# Design review: a minibinder against a GNAT acetyltransferase domain protein

The target was the acetyltransferase (GNAT) domain-containing protein of Pseudomonas oryzihabitans.

Target sequence: MERRTDGVLLGLLGISPVAPDLPCTSAVEIGWRLDRPYWGKGYASRGAQLALAHAFHTLGLDEVVAFTAAANQPSLAVMRRLAMADAGHFEHPRLPPGHPLRPHRLFRLTQAQWTAARTAAE

Starting binder sequence: QFLPIELRSKKGENLVFFYSVPSDSKGNRKVTLFRVPEDSDSATKVLEFTVPPDQNGVTVDLDKKKVTPGDKKDPFFYN

Here is the predicted structure of the unmutated complex.
């Protein structure tokens, strides 16, 4: 059964506290999931900017983090486009040793960094 | 940790974002969903609902604005 083109959902973004077993205790994370046809078209970056504005301006957060499997090049590209800073690597504690998705990259973005990056892109 | 959310819509080409916060000490989560049309820089609140701690996901029908329990899916890897 094929969906009609007029009913297509592009994707979902979220802001949520980081799980306590991850290396960023007390941090708030941003994440996204797009349906595959919408990859590579800037939707994640655009949606993430709106979510970041909500996080920094409405929720008053000082910093957000993002993390993904080190193999997830599309999401890493989004993190770099958002001007997030690479903050290292970790092994995801909920995946078994040897699992191909276990190596993860951590990125951080402060409100000040976000504001500066937006001004520079104008 | 993100709540798994399955979205359903027959209208629109929308990016949806949400934020999830604890609503009490019992593990309930308050979820607020926003809709962003493809060509807009504005987000409009669509729904707000509470998810009990033993519920591992939700399905949201954006057209009917209805929330039902969903099946659990890869909750750790939204990115």
């Amino acid at each position: 059964m094929e969906r009609r083109t007029d009913g297509v959902l592009l994707g979902l973004l979220g802001i949520s506290p980081v799980a306590p077993d991850l290396p960023c205790t007390s941090a708030v994370e941003i994440g996204w999931r797009l349906d595959r046809p919408y990859w590579g078209k800037g939707y994640a970056s655009r949606g993430a900017q709106l979510a970041l504005a909500h996080a920094f301006h409405t929720l008053g957060l000082d910093e957000v983090v993002a993390f993904t499997a080190a193999a997830n090049q599309p999401s890493l590209a989004v993190m770099r486009r958002l001007a997030m800073a690479d903050a290292g690597h970790f092994e995801h504690p909920r995946l078994p040793p040897g699992h191909p998705l276990r190596p993860h990259r951590l990125f951080r973005l402060t409100q000040a960094q976000w504001t500066a990056a937006r001004t520079a892109a104008e | 940790q993100f709540l798994p959310i399955e979205l359903r819509s027959k209208k629109g080409e929308n990016l949806v974002f949400f934020y999830s916060v604890p609503s009490d000490s019992k593990g309930n989560r308050k979820v607020t969903l926003f809709r962003v049309p493809e060509d807009s820089d504005s987000a409009t609140k669509v729904l707000e609902f509470t998810v009990p701690p033993d519920q591992n996901g939700v399905t949201v029908d954006l057209d009917k604005k209805k929330v039902t329990p969903g099946d659990k899916k890869d909750p750790f890897f939204y990115n």

All structures and effects described here are computed predictions, and none has been tested experimentally.

## 1. Val36Leu + Phe76Leu

Binder Val36, in the third strand, rested against the target's helical Leu50, while loop residue Phe76 had no lasting target contact. Taken together, the swaps appeared binding-neutral in the prediction and were not kept. Leu36 still met Leu50 and Leu76 reached target Leu95, but binder Phe18 lost target Leu12, so gains and losses may have cancelled.

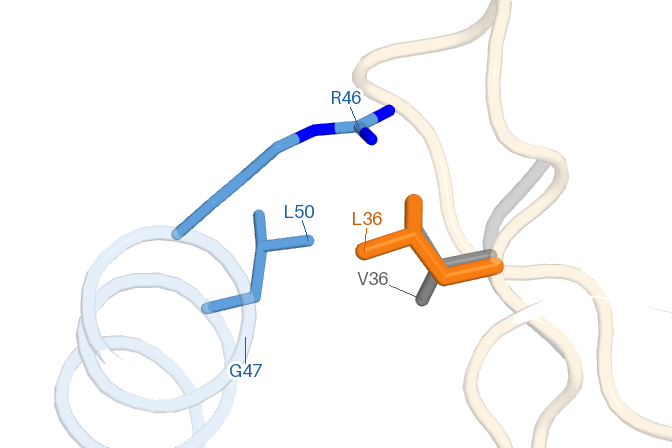
Val36Leu beside target Arg46, Gly47 and Leu50, with the old side chain gray, the new one orange and target residues blue. Only one of the repeated predictions is pictured each time, with dashes for its possible hydrogen bonds; some don't hold up in repeat predictions, and the text doesn't count them.

## 2. Asn14Ala

Binder Asn14, in the second strand, formed a backbone hydrogen bond with target Leu10. With alanine introduced, predicted binding stayed about the same, and the parent sequence stood. The bond survived, as it needs no particular side chain, and binder Glu38 also reached Leu10.

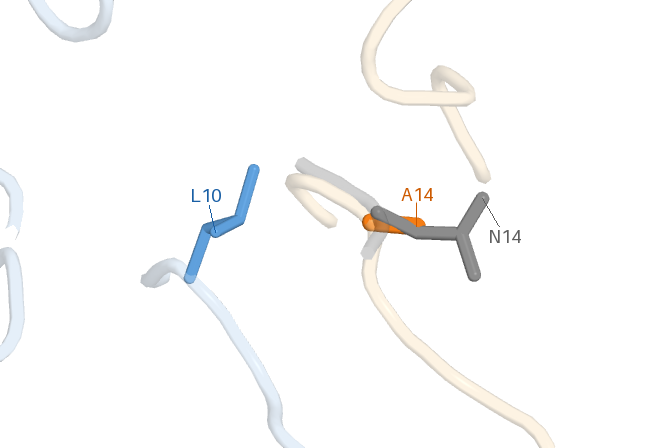
Asn14Ala beside target Leu10.

## 3. Tyr78Lys

Binder Tyr78, in the C-terminal loop, lay against target Leu12, Trp32 and Arg33. Lysine here was predicted to favor binding, and this design became the parent sequence. Lys78 made no persistent contact, and the binder shifted: its Phe76 met target Arg3, while its Gln1 and Phe17 lost target Arg94 and His54, respectively. Removing the ring may have allowed a better overall placement, though the contacts alone did not explain the gain.

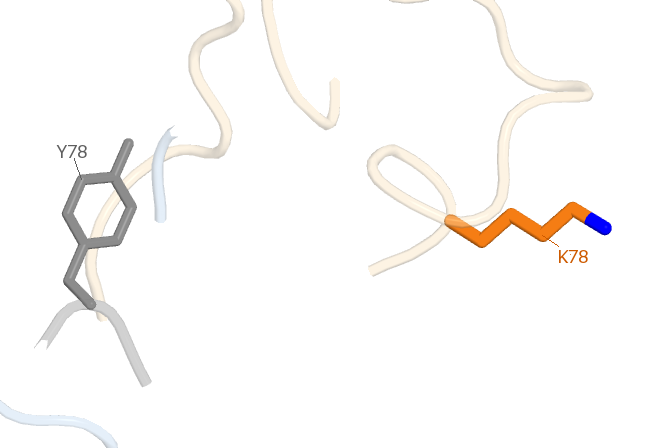
Tyr78Lys, with the old binder laid onto the new pose and no target residue close enough to be drawn.

## 4. Tyr19Thr

Binder Tyr19, in the second strand, contacted the target's strand residue Ile15 and helical His54. Taken on its own, Tyr19Thr appeared to favor predicted binding and was carried forward. Thr19 touched Ile15 and target Leu59, while binder Phe17 regained His54 and binder Glu13 met target Leu10. Threonine is small, branched and well suited to strands, and probably left Phe17 more room against the helix.

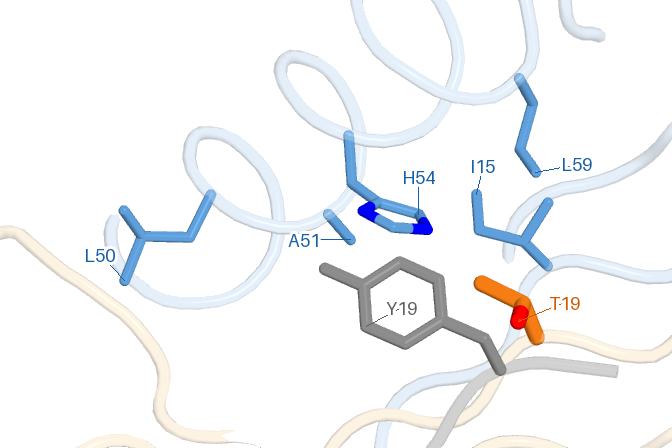
Tyr19Thr among target Ile15, Leu50, Ala51, His54 and Leu59.

## 5. Asn14Ala

In the current parent sequence, Asn14 made backbone hydrogen bonds with target Val8 and Leu10 and leaned on target Leu9. With alanine introduced, binding was predicted to weaken, so asparagine stayed. Ala14 retained only the Leu10 bond. Binder Glu38 gained contact with Leu10, but binder Leu15 lost it, and binder Phe2 left target Met1. The swap probably cost more than in step 2 because Asn14 now contributed more.

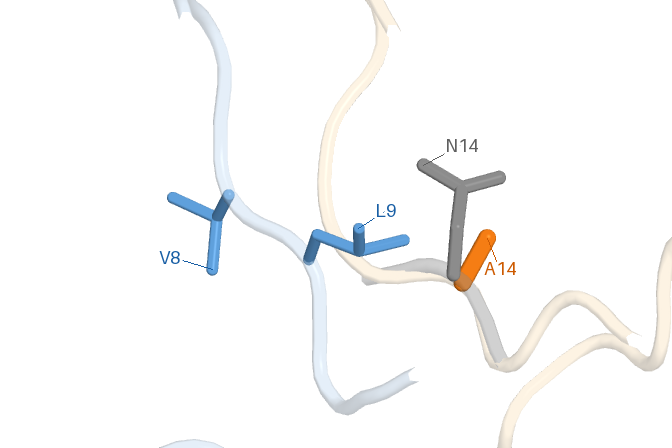
Asn14Ala beside target Val8 and Leu9.

## 6. Thr19Met + Asp41Leu

Binder Thr19 sat against target Ile15 and Leu59, and loop residue Asp41 only grazed target Leu50. This pair strongly disfavored binding in the model and was dropped. Leu41 reached target Arg46, but Met19 hardly engaged the target strand. The binder moved, its Val21 meeting Ile15 and its Gln1 losing target Ser16, Pro17 and Ala19. Long, flexible methionine may have fitted poorly where compact threonine had sat, although neither swap was tested alone.

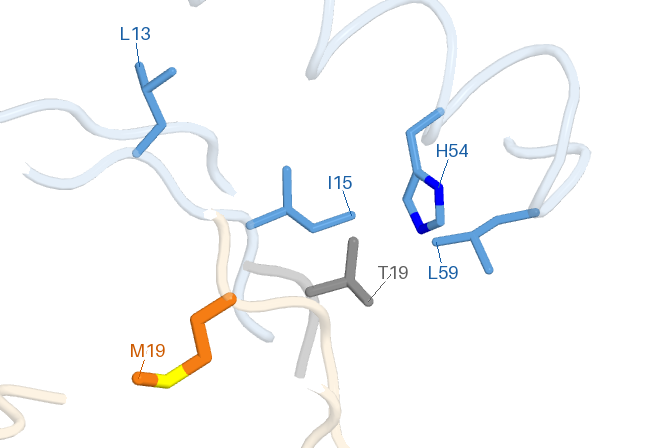
Thr19Met near target Leu13, Ile15, His54 and Leu59.

## 7. Gln1His + Arg8Asp

Binder Gln1 hydrogen-bonded through its backbone to target Ser16, Pro17 and Glu29 and touched Ala19. Binder Arg8, in the first strand, brushed target Thr5 and Asp6. Taken together, the swaps appeared to disfavor predicted binding strongly and were discarded. His1 gave up those bonds and lay against target Phe67, while Asp8 placed a negative charge near Asp6. Binder Phe2, Glu13 and Phe76 also lost contacts. Either the displaced terminus or charge repulsion could have been responsible.

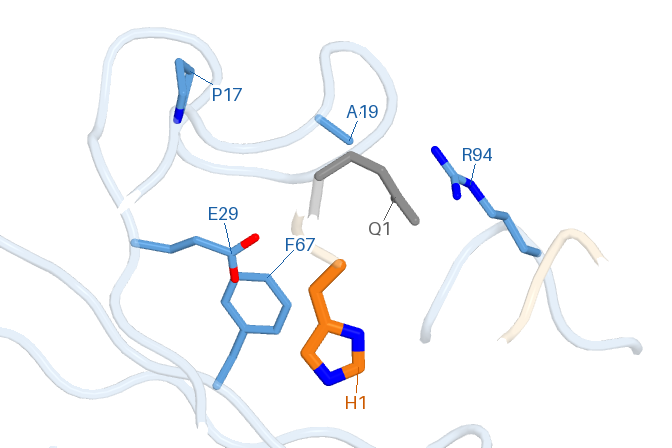
Gln1His near target Pro17, Ala19, Glu29, Phe67 and Arg94.

## 8. Gln1Phe + Phe2Ile

Next to the hydrogen-bonded Gln1, binder Phe2 covered target Met1, Gly14, Ser16, Glu29, Ile30 and Gly31. With both replaced, predicted binding weakened sharply, and the parent sequence was retained. Phe1 touched only target Pro20, and Ile2 only target Glu2. Glycines leave a shallow surface that suits a flat ring, which isoleucine probably could not cover, but the lost Gln1 bonds may have mattered as much.

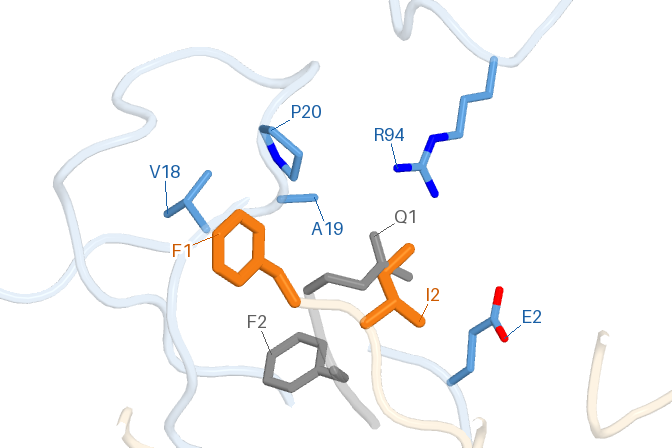
Gln1Phe + Phe2Ile near target Glu2, Val18, Ala19, Pro20 and Arg94, with the old binder laid onto the new pose.

## 9. Val16Phe + Phe18Tyr

Both binder residues paired with the target's strand through backbone hydrogen bonds, Val16 with Gly11 and Leu13, and Phe18 with Leu13 and Ile15. Val16 also touched target Leu12, and Phe18 covered Leu12 through Gly14. These swaps were predicted to favor binding and entered the parent sequence. The strand pairing held, Tyr18 preserved the old ring's contacts, and Phe16 lay against target Leu9 instead of Leu12. Better burial of Leu9 was a plausible cause, but the two contributions could not be separated.

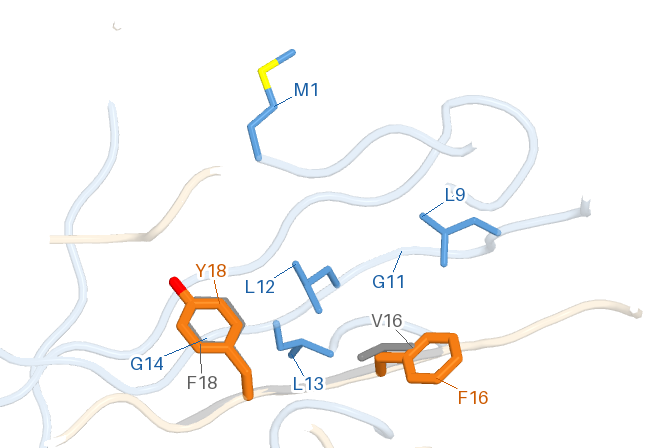
Val16Phe + Phe18Tyr beside target Met1, Leu9 and Gly11 through Gly14.

## 10. Pro4Glu + Glu38Ile

Binder Pro4, in the first strand, made glancing contact with target Met1, and loop residue Glu38 hydrogen-bonded through its backbone to target Arg46. Taken together, the swaps appeared binding-neutral in the model and were set aside. Glu4 bonded to the Met1 backbone, and Ile38 kept the Arg46 bond while touching target Leu10 and Tyr43. These additions may have been too peripheral to matter.

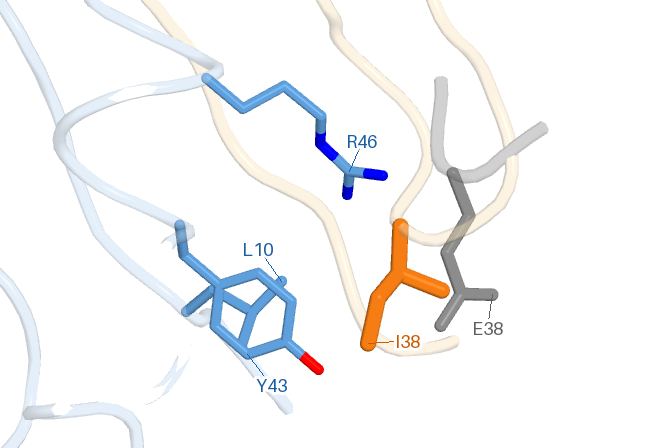
Glu38Ile beside target Leu10, Tyr43 and Arg46.

## 11. Asn14Ala

Binder Asn14 was by now back to bonding only with the backbone of target Leu10. With alanine introduced, binding was expected to stay about the same, and the parent sequence was unchanged. Ala14 lost that bond and merely skimmed target Leu9 through Gly11. Across the three attempts, alanine seemed costly only when asparagine had also engaged target Val8 and Leu9.

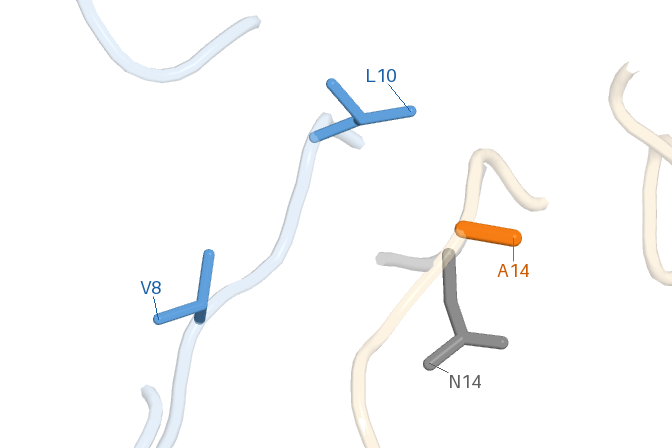
Asn14Ala beside target Val8 and Leu10.

## 12. Phe17Leu

Binder Phe17, in the second strand, bridged the target's strand residue Leu13 and helical Leu50, Ala51 and His54. Leucine at this position strongly disfavored predicted binding and was not adopted. Leu17 kept most of those partners and gained target Ile15, but no longer reached Leu50, and binder Thr19 lost target Leu59. The groove between strand and helix apparently needed the ring's size and shape as well as its hydrophobicity.

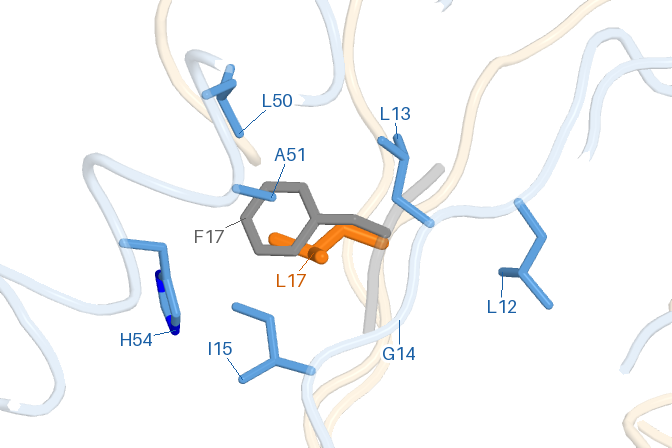
Phe17Leu among target Leu12 through Ile15, Leu50, Ala51 and His54.

## 13. Glu38Val

Binder Glu38 still held target Arg46 by a backbone hydrogen bond. Taken on its own, Glu38Val appeared neutral for predicted binding and was left out. Val38 kept the bond and touched target Leu10. As with isoleucine in step 10, the backbone interaction seemed to matter more than the side chain.

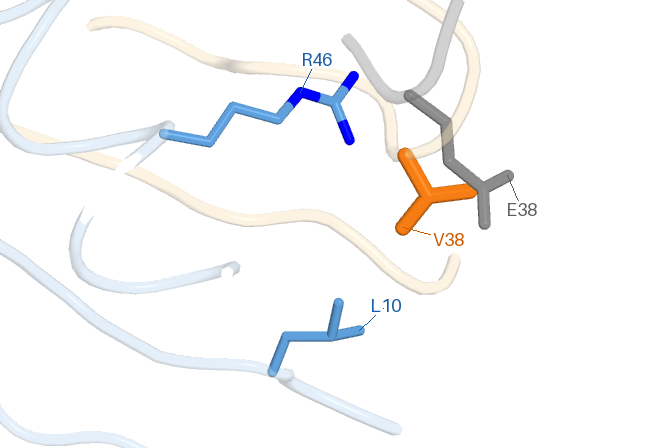
Glu38Val beside target Leu10 and Arg46.

## 14. Ser42Val

Binder Ser42, in a loop, had only marginal contact with target Leu50. With valine introduced, modelled binding stayed about the same, so serine remained. Val42 came no closer to a firm contact, and its added hydrophobic surface probably went unused.

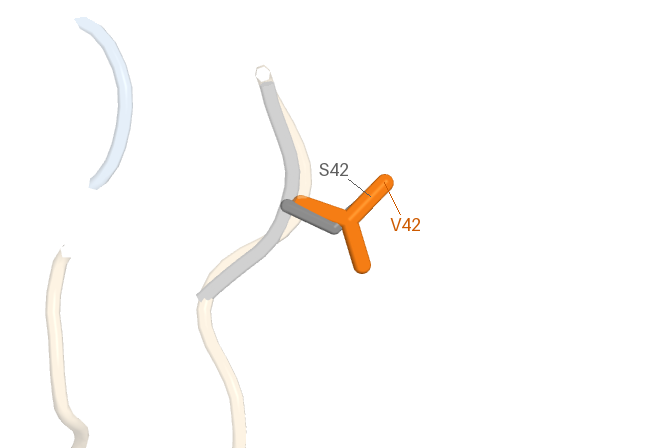
Ser42Val, with no target residue close enough to be drawn.

## 15. Arg8Glu + Gly12Leu

Binder Arg8 grazed target Thr5, and Gly12, in the loop before the second strand, grazed target Val8. The pair was predicted to disfavor binding and was not retained. Yet Glu8 formed a salt bridge with target Arg4, and Leu12 of the binder bonded to the Val8 backbone and touched target Leu9. Binder Phe76 traded target Glu2 for Leu95. These contacts did not explain the decline, though losing a flexible glycine may have strained the turn.

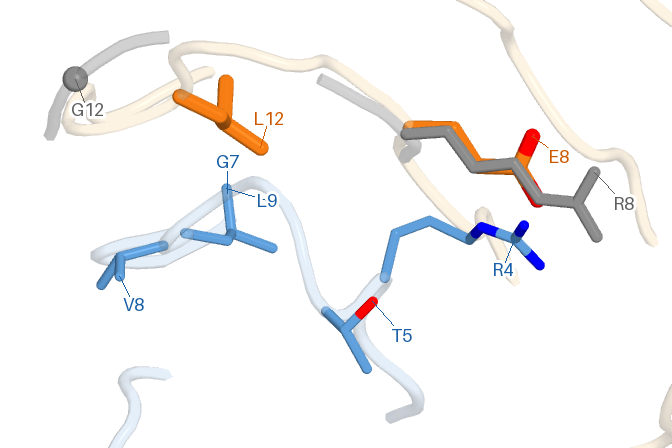
Arg8Glu + Gly12Leu beside target Arg4, Thr5, Gly7, Val8 and Leu9.

## 16. Tyr18Lys + Glu38Val

Binder Tyr18 covered target Leu12 through Gly14 and paired with the Leu13 and Ile15 backbone, while Glu38 bonded to target Arg46. Taken together, the swaps appeared to disfavor predicted binding strongly and were rejected. Both positions kept their backbone bonds, and Val38 touched target Leu10 and Tyr43, but Lys18 lay against Leu12 alone. Binder Leu7 gained a bond to target Thr5, while Gln1 lost its bonds to target Ser16, Pro17 and Glu29. Since Glu38Val alone had been neutral, the likely cause was replacing a flat ring with a charged, flexible chain.

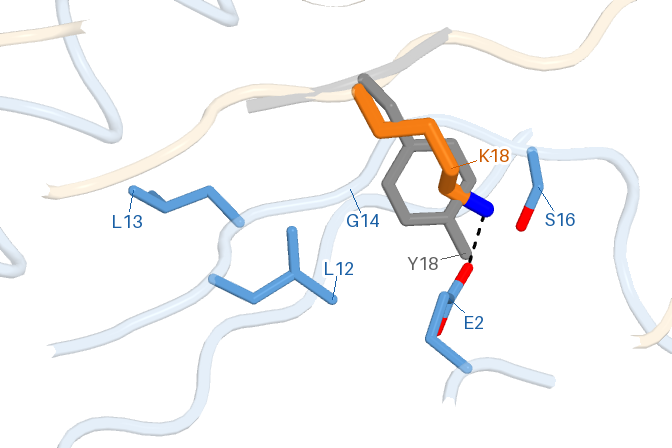
Tyr18Lys beside target Glu2, Leu12, Leu13, Gly14 and Ser16.

## What this target wants from a binder

The best design came from step 9 and carried Val16Phe + Phe18Tyr + Tyr19Thr + Tyr78Lys. It was predicted to bind far better than the starting binder, with a confidently modelled interface.

Final binder sequence: QFLPIELRSKKGENLFFYTSVPSDSKGNRKVTLFRVPEDSDSATKVLEFTVPPDQNGVTVDLDKKKVTPGDKKDPFFKN

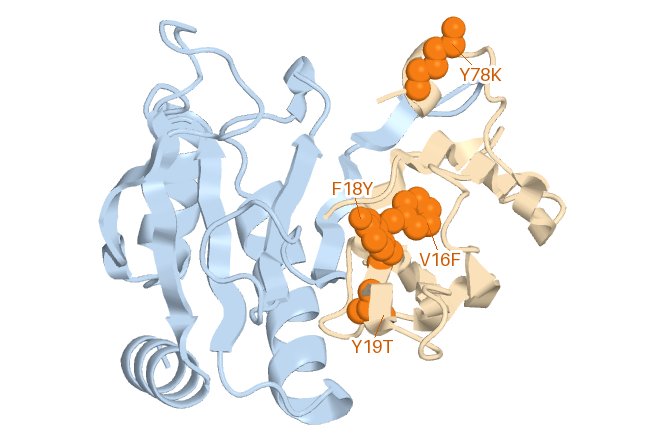
The whole final complex, with the target pale blue, the binder pale orange and side chains that differ from the start as orange spheres.

The predictions favored a binder strand, residues 14 to 20, paired by its backbone with target Leu10 through Ile15. Along it, they favored phenylalanine at 17 for the groove by target Leu13, Leu50, Ala51 and His54, an aromatic ring at 18 over target Leu12 through Gly14, and compact threonine at 19. Phe16 against target Leu9 was favored together with Tyr18.

At the binder's N-terminus, the predictions favored keeping Gln1 bonded near target Ser16, Pro17 and Glu29, with the Phe2 ring over target Gly14 and Gly31. Binder residues 5 to 7 also paired with the target's first strand, where Glu6 formed a salt bridge with target Arg3. Binder Phe34 and Val36 covered the helix, and the loop backbone at 37, 38 and 40 held target Arg46.

The predictions argued against shrinking binder Phe17, putting lysine at 18 or restoring tyrosine at 19 or 78. Methionine at 19 and acidic residues at 8 also fared poorly, though only in combination with other swaps. Extra hydrophobicity at 38 or 42 brought no predicted benefit, and new peripheral contacts were an unreliable guide to improvement.